User: The target is subunit IIC of a PTS mannose transporter from an unclassified Fusobacterium, possibly just one domain of it.

Target sequence: MGNQIWVAVLCHGNWGKELIEDIKKLFGLKNKFLVFPLLPNMSVEEYREEVEKVLKVAPQNTILISDLYGGTTSNTAIYLGIKYNLNAISGLSFSVILEIDKEEKVEKILEVLFLKQNKNVICVNLIEEFKKI

Starting nanobody: QVQLQESGGGLVQAGGSLRLSCAASGSIFNFDITGWYRQAPGKLRELVAAITIGGGTIYADSVKGRFTISRDNAKNTVYLQMNSLKAEDTAVYYCNARDFGSPSGSDYWGQGTQVTVSS

In silico complex, binder last:
């Protein structure tokens, strides 16, 4: 259990898995990245269950990141984020992963991504957007 | 088609309490997230509270400690217990239910119920 952030990556298909593997090879990663591909034959409920199995044992220093706003991955991140009191963002990219991996606290990740001007990333705070609807 | 029916609004004195109810009718009932938003004149609609079918909750900072959201699964009804009411709680309160069972998701809105808090 160190001070690692757990980063749950929810992505359509396998590209998010490939992204994380390539970043790890090129730069290394100090935090724990867990990738959950949404595969073509999975129902929403099946996908939610697969992610939840891991989140049940995840530390509070966990953040969810999805690839597509308004889709199944984002909706799953919102649902489980509320259920487990975890932060969730949308906008999976090489740059966002690098920014996340610089930090050891989710609070600081959110500060860097949303409270300061950051030209390297474009992302959405899914829980805050849920509050504004 | 799913319909949401709010009840329990009305006029109440500051410091008083109200309990709002949201009942779902129709063929689709297992909403993933059900909750309450409110809108006061001249203000944007804001979340008050929401509850997942699995029991997770979220509250606006302005109502924490005063409002409690709950779900009665047998009656398919969601309640908002509003205690220690203040003038700034005056608003139209809307029930919202979300069904994430499709990739695009669907949400449903009630017509709203007026809550007025007088001094």
């Amino acid at each position: 259990m160190g001070n690692q952030i757990w980063v749950a990556v929810l992505c359509h298909g396998n590209w998010g898995k490939e992204l994380i593997e390539d970043i790890k090879k090129l730069f290394g990663l100090k935090n724990k990245f867990l990738v959950f591909p949404l595969l073509p034959n999975m129902s929403v409920e099946e996908y939610r269950e697969e992610v939840e199995k891991v989140l049940k044992v995840a530390p509070q220093n966990t953040i969810l990141i999805s690839d597509l706003y308004g889709g199944t991955t984002s909706n799953t991140a919102i649902y489980l984020g509320i259920k487990y009191n975890l932060n969730a963002i949308s906008g999976l990219s090489f740059s966002v992963i690098l920014e996340i991996d610089k930090e050891e606290k989710v609070e600081k990740i959110l500060e860097v991504l949303f409270l300061k001007q950051n030209k390297n990333v474009i992302c959405v705070n899914l829980i805050e957007e849920f509050k504004k609807i | 088609q799913v319909q949401l029916q709010e009840s329990g609004g009305g006029l109440v004195q500051a410091g008083g309490s109200l309990r709002l109810s949201c009942a779902a009718s129709g063929s689709i009932f297992n909403f993933d997230i059900t909750g309450w938003y409110r809108q006061a004149p001249g203000k944007l609609r804001e979340l008050v509270a929401a509850i997942t079918i699995g029991g997770g909750t979220i509250y606006a900072d302005s109502v924490k400690g005063r409002f409690t959201i709950s779900r009665d699964n047998a009656k398919n009804t969601v309640y908002l217990q509003m205690n220690s009411l203040k003038a700034e709680d005056t608003a139209v309160y809307y029930c919202n239910a979300r069904d994430f069972g499709s990739p695009s998701g669907s949400d449903y809105w009630g017509q709203g119920t007026q809550v007025t808090v007088s001094s």

Where does the nanobody sit?

Reply: On a mostly helical surface that includes target residues Y79, I82 and F130. All three CDRs and part of the framework touch the site, and binder D32 forms a salt bridge with target R48. Numbering runs sequentially along each chain, without an antibody scheme. Nothing here is assayed; every structure and effect on binding is a model's prediction.

User: Does the binder mutation R98→W strengthen or weaken the complex?

Reply: It is predicted to strengthen it, and this candidate becomes the current lead. In CDR3, arginine lies against target F130, while tryptophan reaches both F130 and I133. A broad, uncharged ring probably suits that hydrophobic pair better.

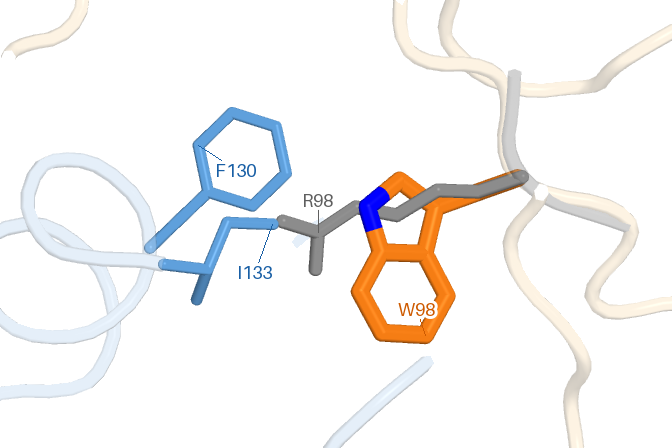
R98→W beside target F130 and I133, with the old side chain gray, the new one orange and target residues blue. The close-ups each come from a single predicted structure, whose polar contacts are dashed; the text counts only contacts that most of the models share.

User: Any binding penalty from adding I53→F?

Reply: None is predicted, and no bonus either, so isoleucine stays. This CDR2 residue rests against target Y79, whereas phenylalanine only grazes it. The larger ring seems to add nothing useful.

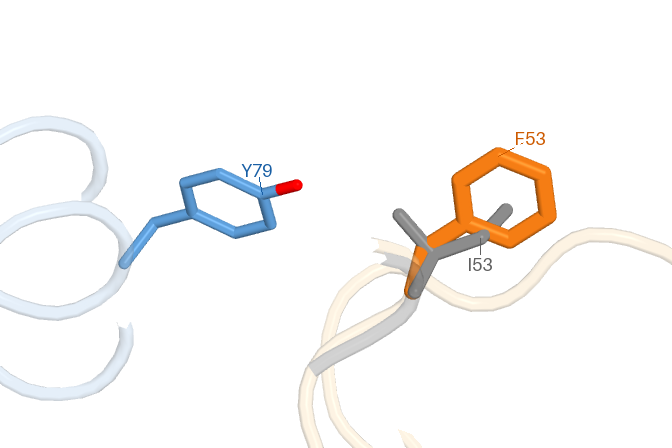
I53→F beside target Y79.

User: Does I53→P reduce how well the binder holds on?

Reply: Yes, the predicted hold is reduced. Proline keeps little of isoleucine's contact with target Y79. Binder A50 also loses target F130, and binder F100 loses Y79, suggesting that proline's constrained backbone disturbs the wider fit.

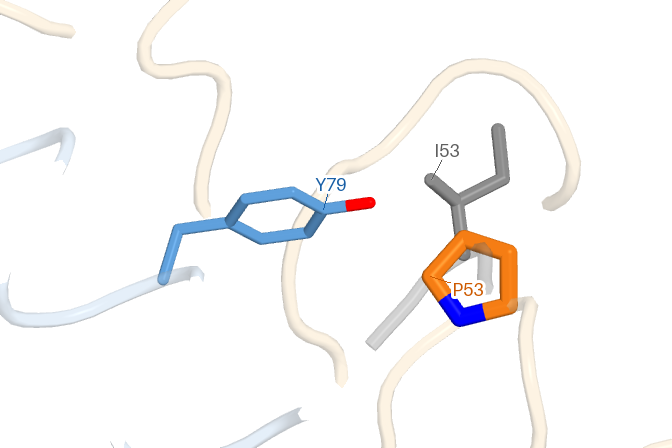
I53→P beside target Y79.

User: Were the binder to carry T52→G, how would it fare against the current lead?

Reply: Likely far worse. Threonine in CDR2 touches target Y79, I82 and K83 in the current lead, and with glycine no reliable binding arrangement emerges. Removing the side chain may both leave a gap and loosen the loop.

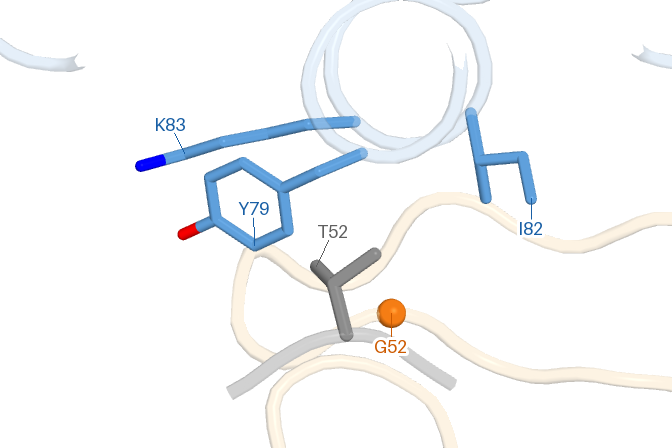
T52→G with target Y79, I82 and K83.

User: Does the I33→F candidate lose affinity?

Reply: Yes, a large loss is predicted. I33 in CDR1 nestles against target Y79 and F130, but the phenylalanine candidate cannot be placed with confidence. Although the surroundings are aromatic, there may be no room for another ring.

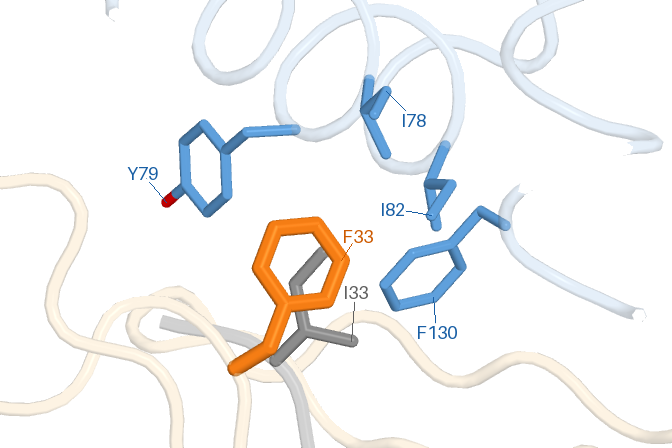
I33→F with target I78, Y79, I82 and F130.

User: Does A50→F strengthen or weaken the complex?

Reply: It greatly weakens the modelled complex. Alanine's methyl group in CDR2 meets target F130, and phenylalanine leaves the binder's position uncertain. The ring probably crowds a spot where the proteins approach closely.

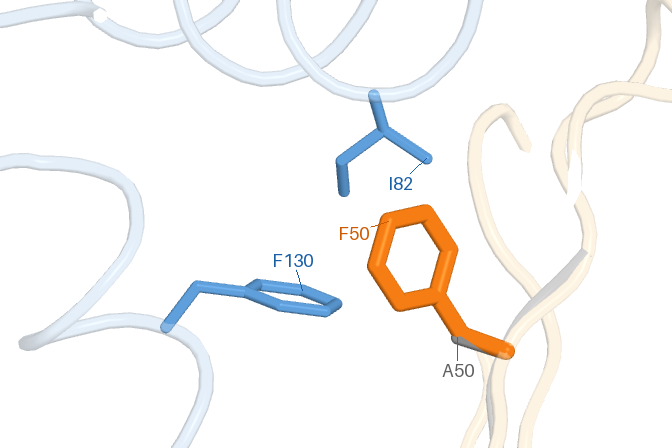
A50→F overlaid on the earlier design's pose, with target I82 and F130.

User: Any binding penalty from I58→L?

Reply: None; it's a predicted bonus, and this becomes the current lead. Both side chains contact target I82 and K131 from CDR2. Nearby, the backbone of binder G54 gains a hydrogen bond to target Y79, while binder T52 loses target K83. Leucine's different branching may let the loop settle better while preserving hydrophobic contact.

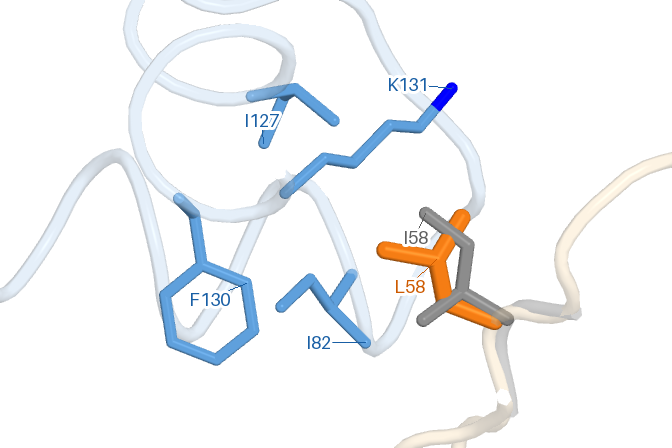
I58→L with target I82, I127, F130 and K131.

User: Does G54→L loosen the binder's hold?

Reply: Yes, the predicted hold drops sharply. Glycine supplies that CDR2 backbone hydrogen bond to target Y79, and leucine yields no convincing complex. The turn may need glycine's small size or its unusual backbone freedom.

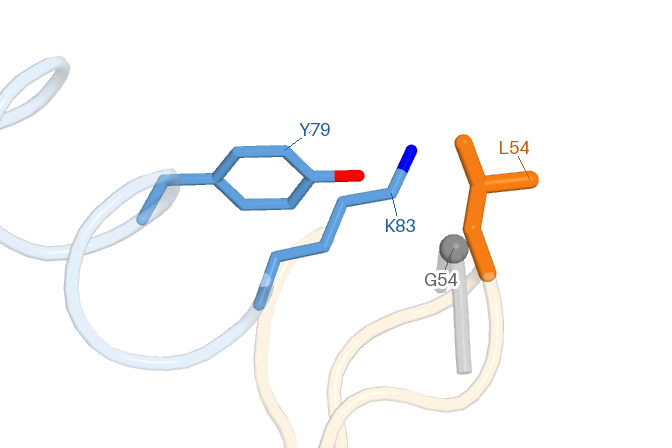
G54→L with target Y79 and K83.

User: How would a binder carrying A50→M compare with the current lead?

Reply: Likely far worse. Where alanine fits against target F130, methionine gives no dependable placement. A flexible chain fares as poorly as the rigid ring, which points to size as the problem.

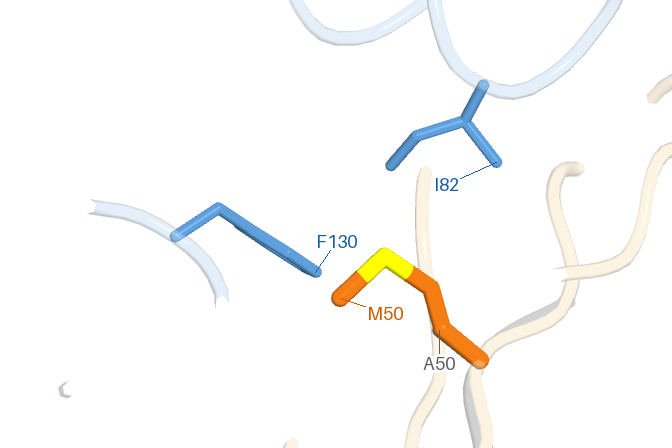
A50→M overlaid on the earlier design's pose, with target I82 and F130.

User: Does the I33→W candidate lose affinity?

Reply: Yes, computed affinity falls steeply. Isoleucine's fit against target Y79 and F130 gives way to an unresolved binding mode. Tryptophan is larger still than phenylalanine, so crowding is again plausible.

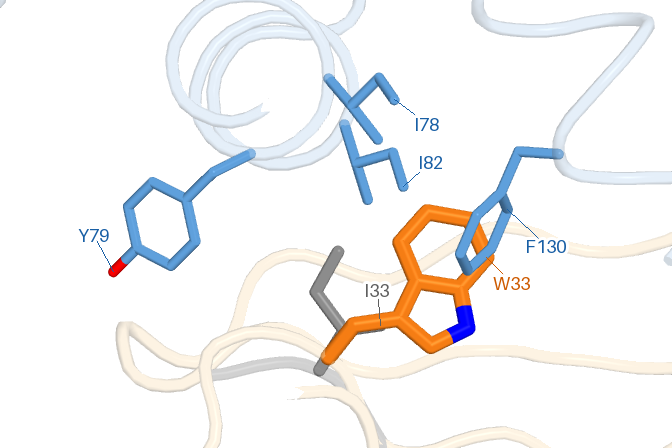
I33→W overlaid on the earlier design's pose, with target I78, Y79, I82 and F130.

User: Does L58→G make the complex stronger or weaker?

Reply: Much weaker, by prediction. Glycine has no side chain to replace leucine's contacts with target I82 and K131, and the binder finds no clear seat. Nonpolar bulk here appears to help anchor CDR2.

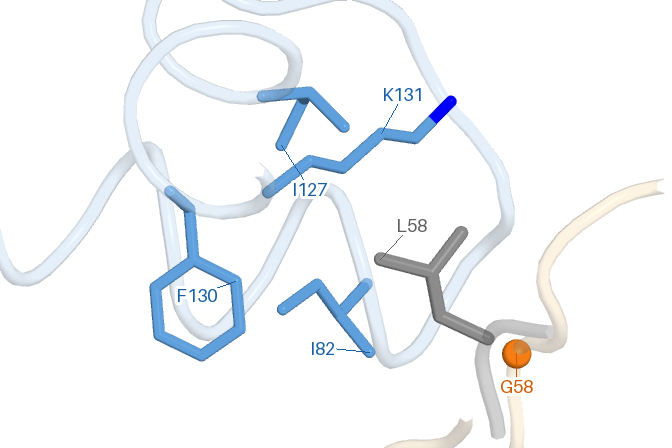
L58→G overlaid on the earlier design's pose, with target I82, I127, F130 and K131.

User: Any penalty from F100→R?

Reply: Yes, a large predicted penalty. Phenylalanine in CDR3 leans on target N75 and Y79, while the arginine candidate has no trustworthy orientation. Losing the ring may be costly, as may bringing a positive charge near target R48.

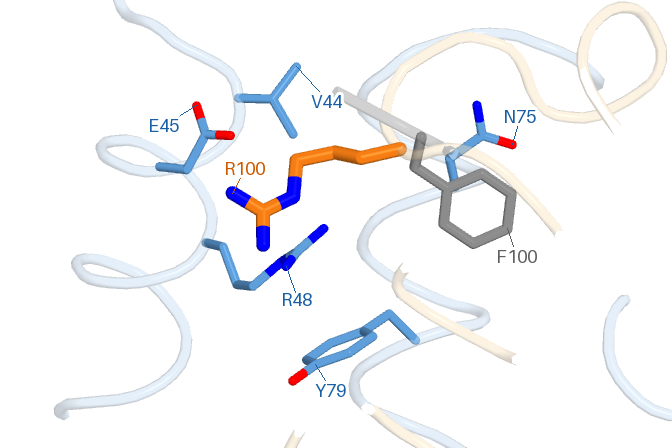
F100→R overlaid on the earlier design's pose, with target V44, E45, R48, N75 and Y79.

User: Does I33→Y reduce the hold on the target?

Reply: Yes, the expected hold is greatly reduced. No credible arrangement replaces isoleucine's contacts with target Y79 and F130. All three aromatic replacements behave alike, suggesting a space suited to a compact aliphatic side chain.

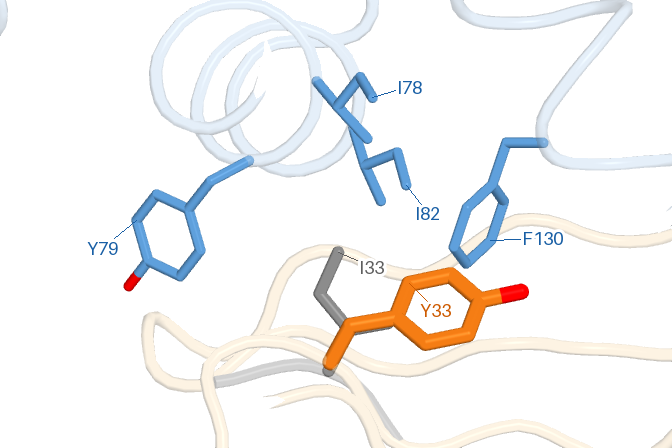
I33→Y overlaid on the earlier design's pose, with target I78, Y79, I82 and F130.

User: With L58→F, how would the binder fare relative to the current lead?

Reply: Likely worse. Phenylalanine keeps leucine's contact with target K131 but loses I82. Elsewhere, target F130 gains binder L47 and loses A50, and binder T52 regains target K83. The flat ring seems to fit beside I82 less well than leucine.

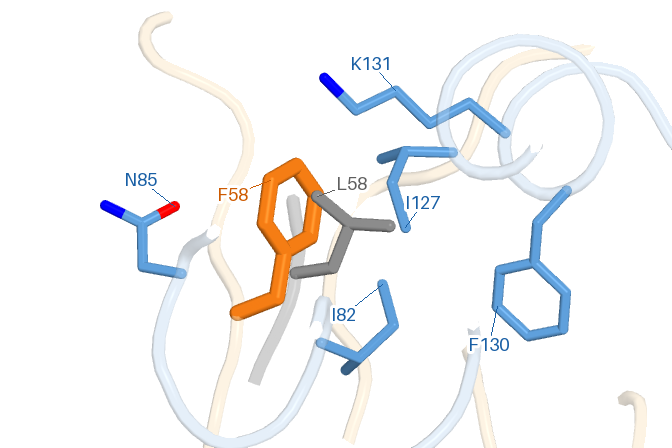
L58→F with target I82, N85, I127, F130 and K131.

User: Does the I53→N candidate lose affinity?

Reply: No, it gains predicted affinity and becomes the current lead. Like isoleucine, asparagine lies against target Y79, but it also hydrogen-bonds to it, which may explain the gain.

Other contacts shift too. Binder T52 picks up target K83, binder L58 reaches target I127, and the backbone of binder P103 hydrogen-bonds to target N75. Binder A50 loses its contact with F130, and G54 its bond to Y79.

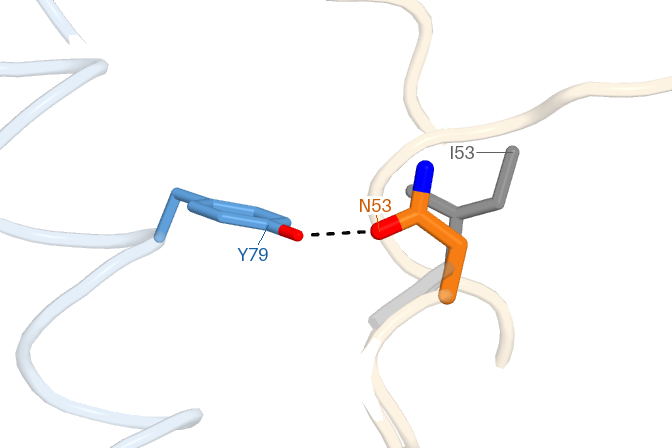
I53→N beside target Y79.

User: Does reverting with W98→R strengthen or weaken the complex?

Reply: It is predicted to weaken it, so tryptophan stays. This time both residues touch target F130 and I133. The reversion even brings binder A50 and L58 onto F130, and binder F100 onto target I78. The contacts alone therefore don't explain the result, though tryptophan may cover the nonpolar patch more favorably than a charged side chain.

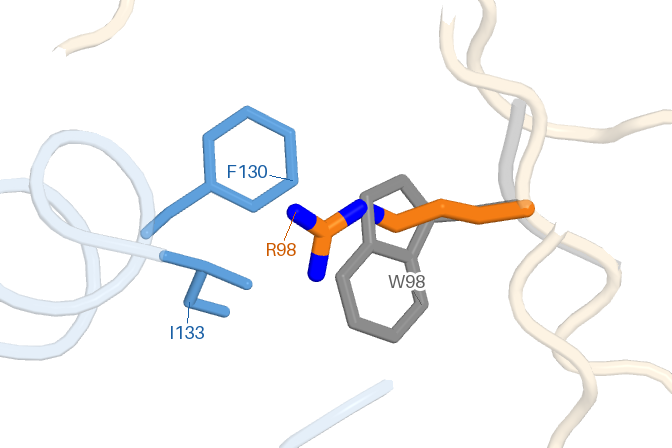
W98→R beside target F130 and I133.

User: Any binding penalty from F29→S?

Reply: None is predicted, nor any bonus, so the current lead keeps phenylalanine. Neither residue at this CDR1 position makes a lasting contact with the target, which probably explains why such different chemistry is tolerated.

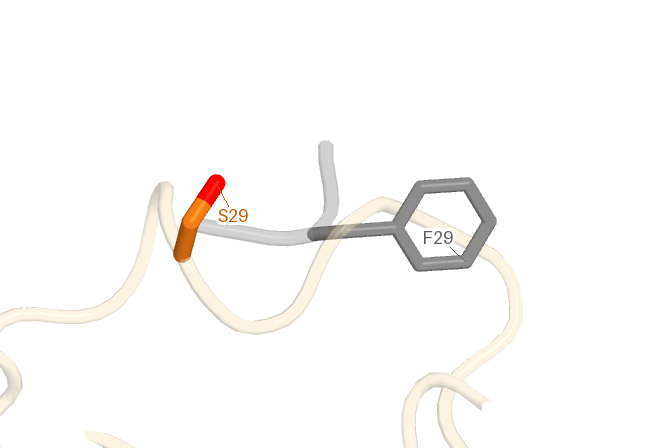
F29→S with the old binder overlaid on the new pose and no target residue near enough to draw.

User: Does T52→D reduce how well the binder holds on?

Reply: Yes, the modelled hold is far weaker. Threonine sits against target Y79, I82 and K83, whereas aspartate leaves the complex poorly defined. Despite the nearby lysine, burying a carboxylate beside Y79 and I82 is probably unfavorable, and threonine's methyl group is lost as well.

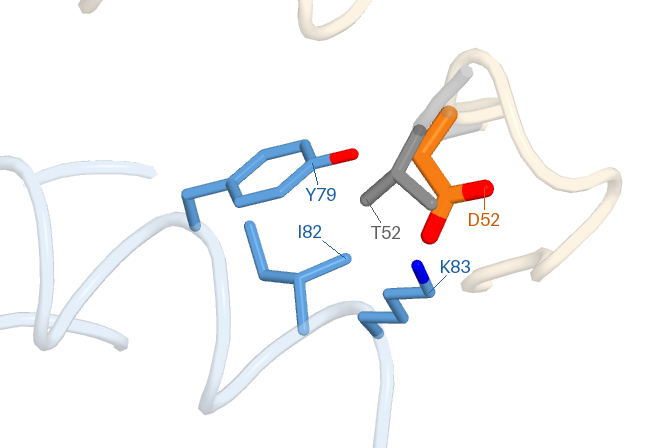
T52→D with target Y79, I82 and K83.

User: Which design comes out best overall?

Reply: The candidate carrying R98→W, I58→L and I53→N. It is predicted to bind far better than the starting nanobody, with moderate confidence in the modelled interface.

Final sequence: QVQLQESGGGLVQAGGSLRLSCAASGSIFNFDITGWYRQAPGKLRELVAAITNGGGTLYADSVKGRFTISRDNAKNTVYLQMNSLKAEDTAVYYCNAWDFGSPSGSDYWGQGTQVTVSS

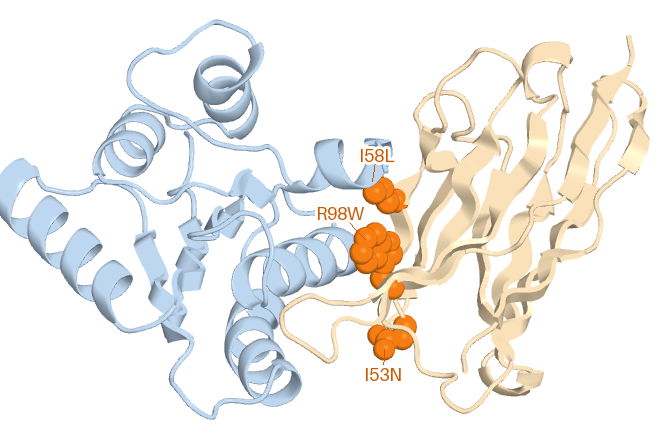
The whole final complex, with the target pale blue, the binder pale orange and side chains that differ from the start as orange spheres.

User: What does this target want from a binder?

Reply: The predictions favor closely fitted, mostly nonpolar coverage of target Y79, I82, F130 and I133. On the binder, that means compact isoleucine at 33, threonine at 52, leucine at 58, and aromatic rings at 98 and 100. At 53 they favor asparagine, which can hydrogen-bond to target Y79.

Binder D32 keeps its salt bridge to target R48, and framework residues Y37, R45 and L47 hydrogen-bond to the target backbone at F130, I133 and K131, respectively, while binder W109 rests on I133. No mutation tests their importance.

On the binder, the predictions argue against aromatics at 33, bulk at 50 or 54, proline at 53, glycine or aspartate at 52, glycine or phenylalanine at 58, and arginine at 98 or 100. Even on this hydrophobic site, a larger side chain appears to help only where there is room for it.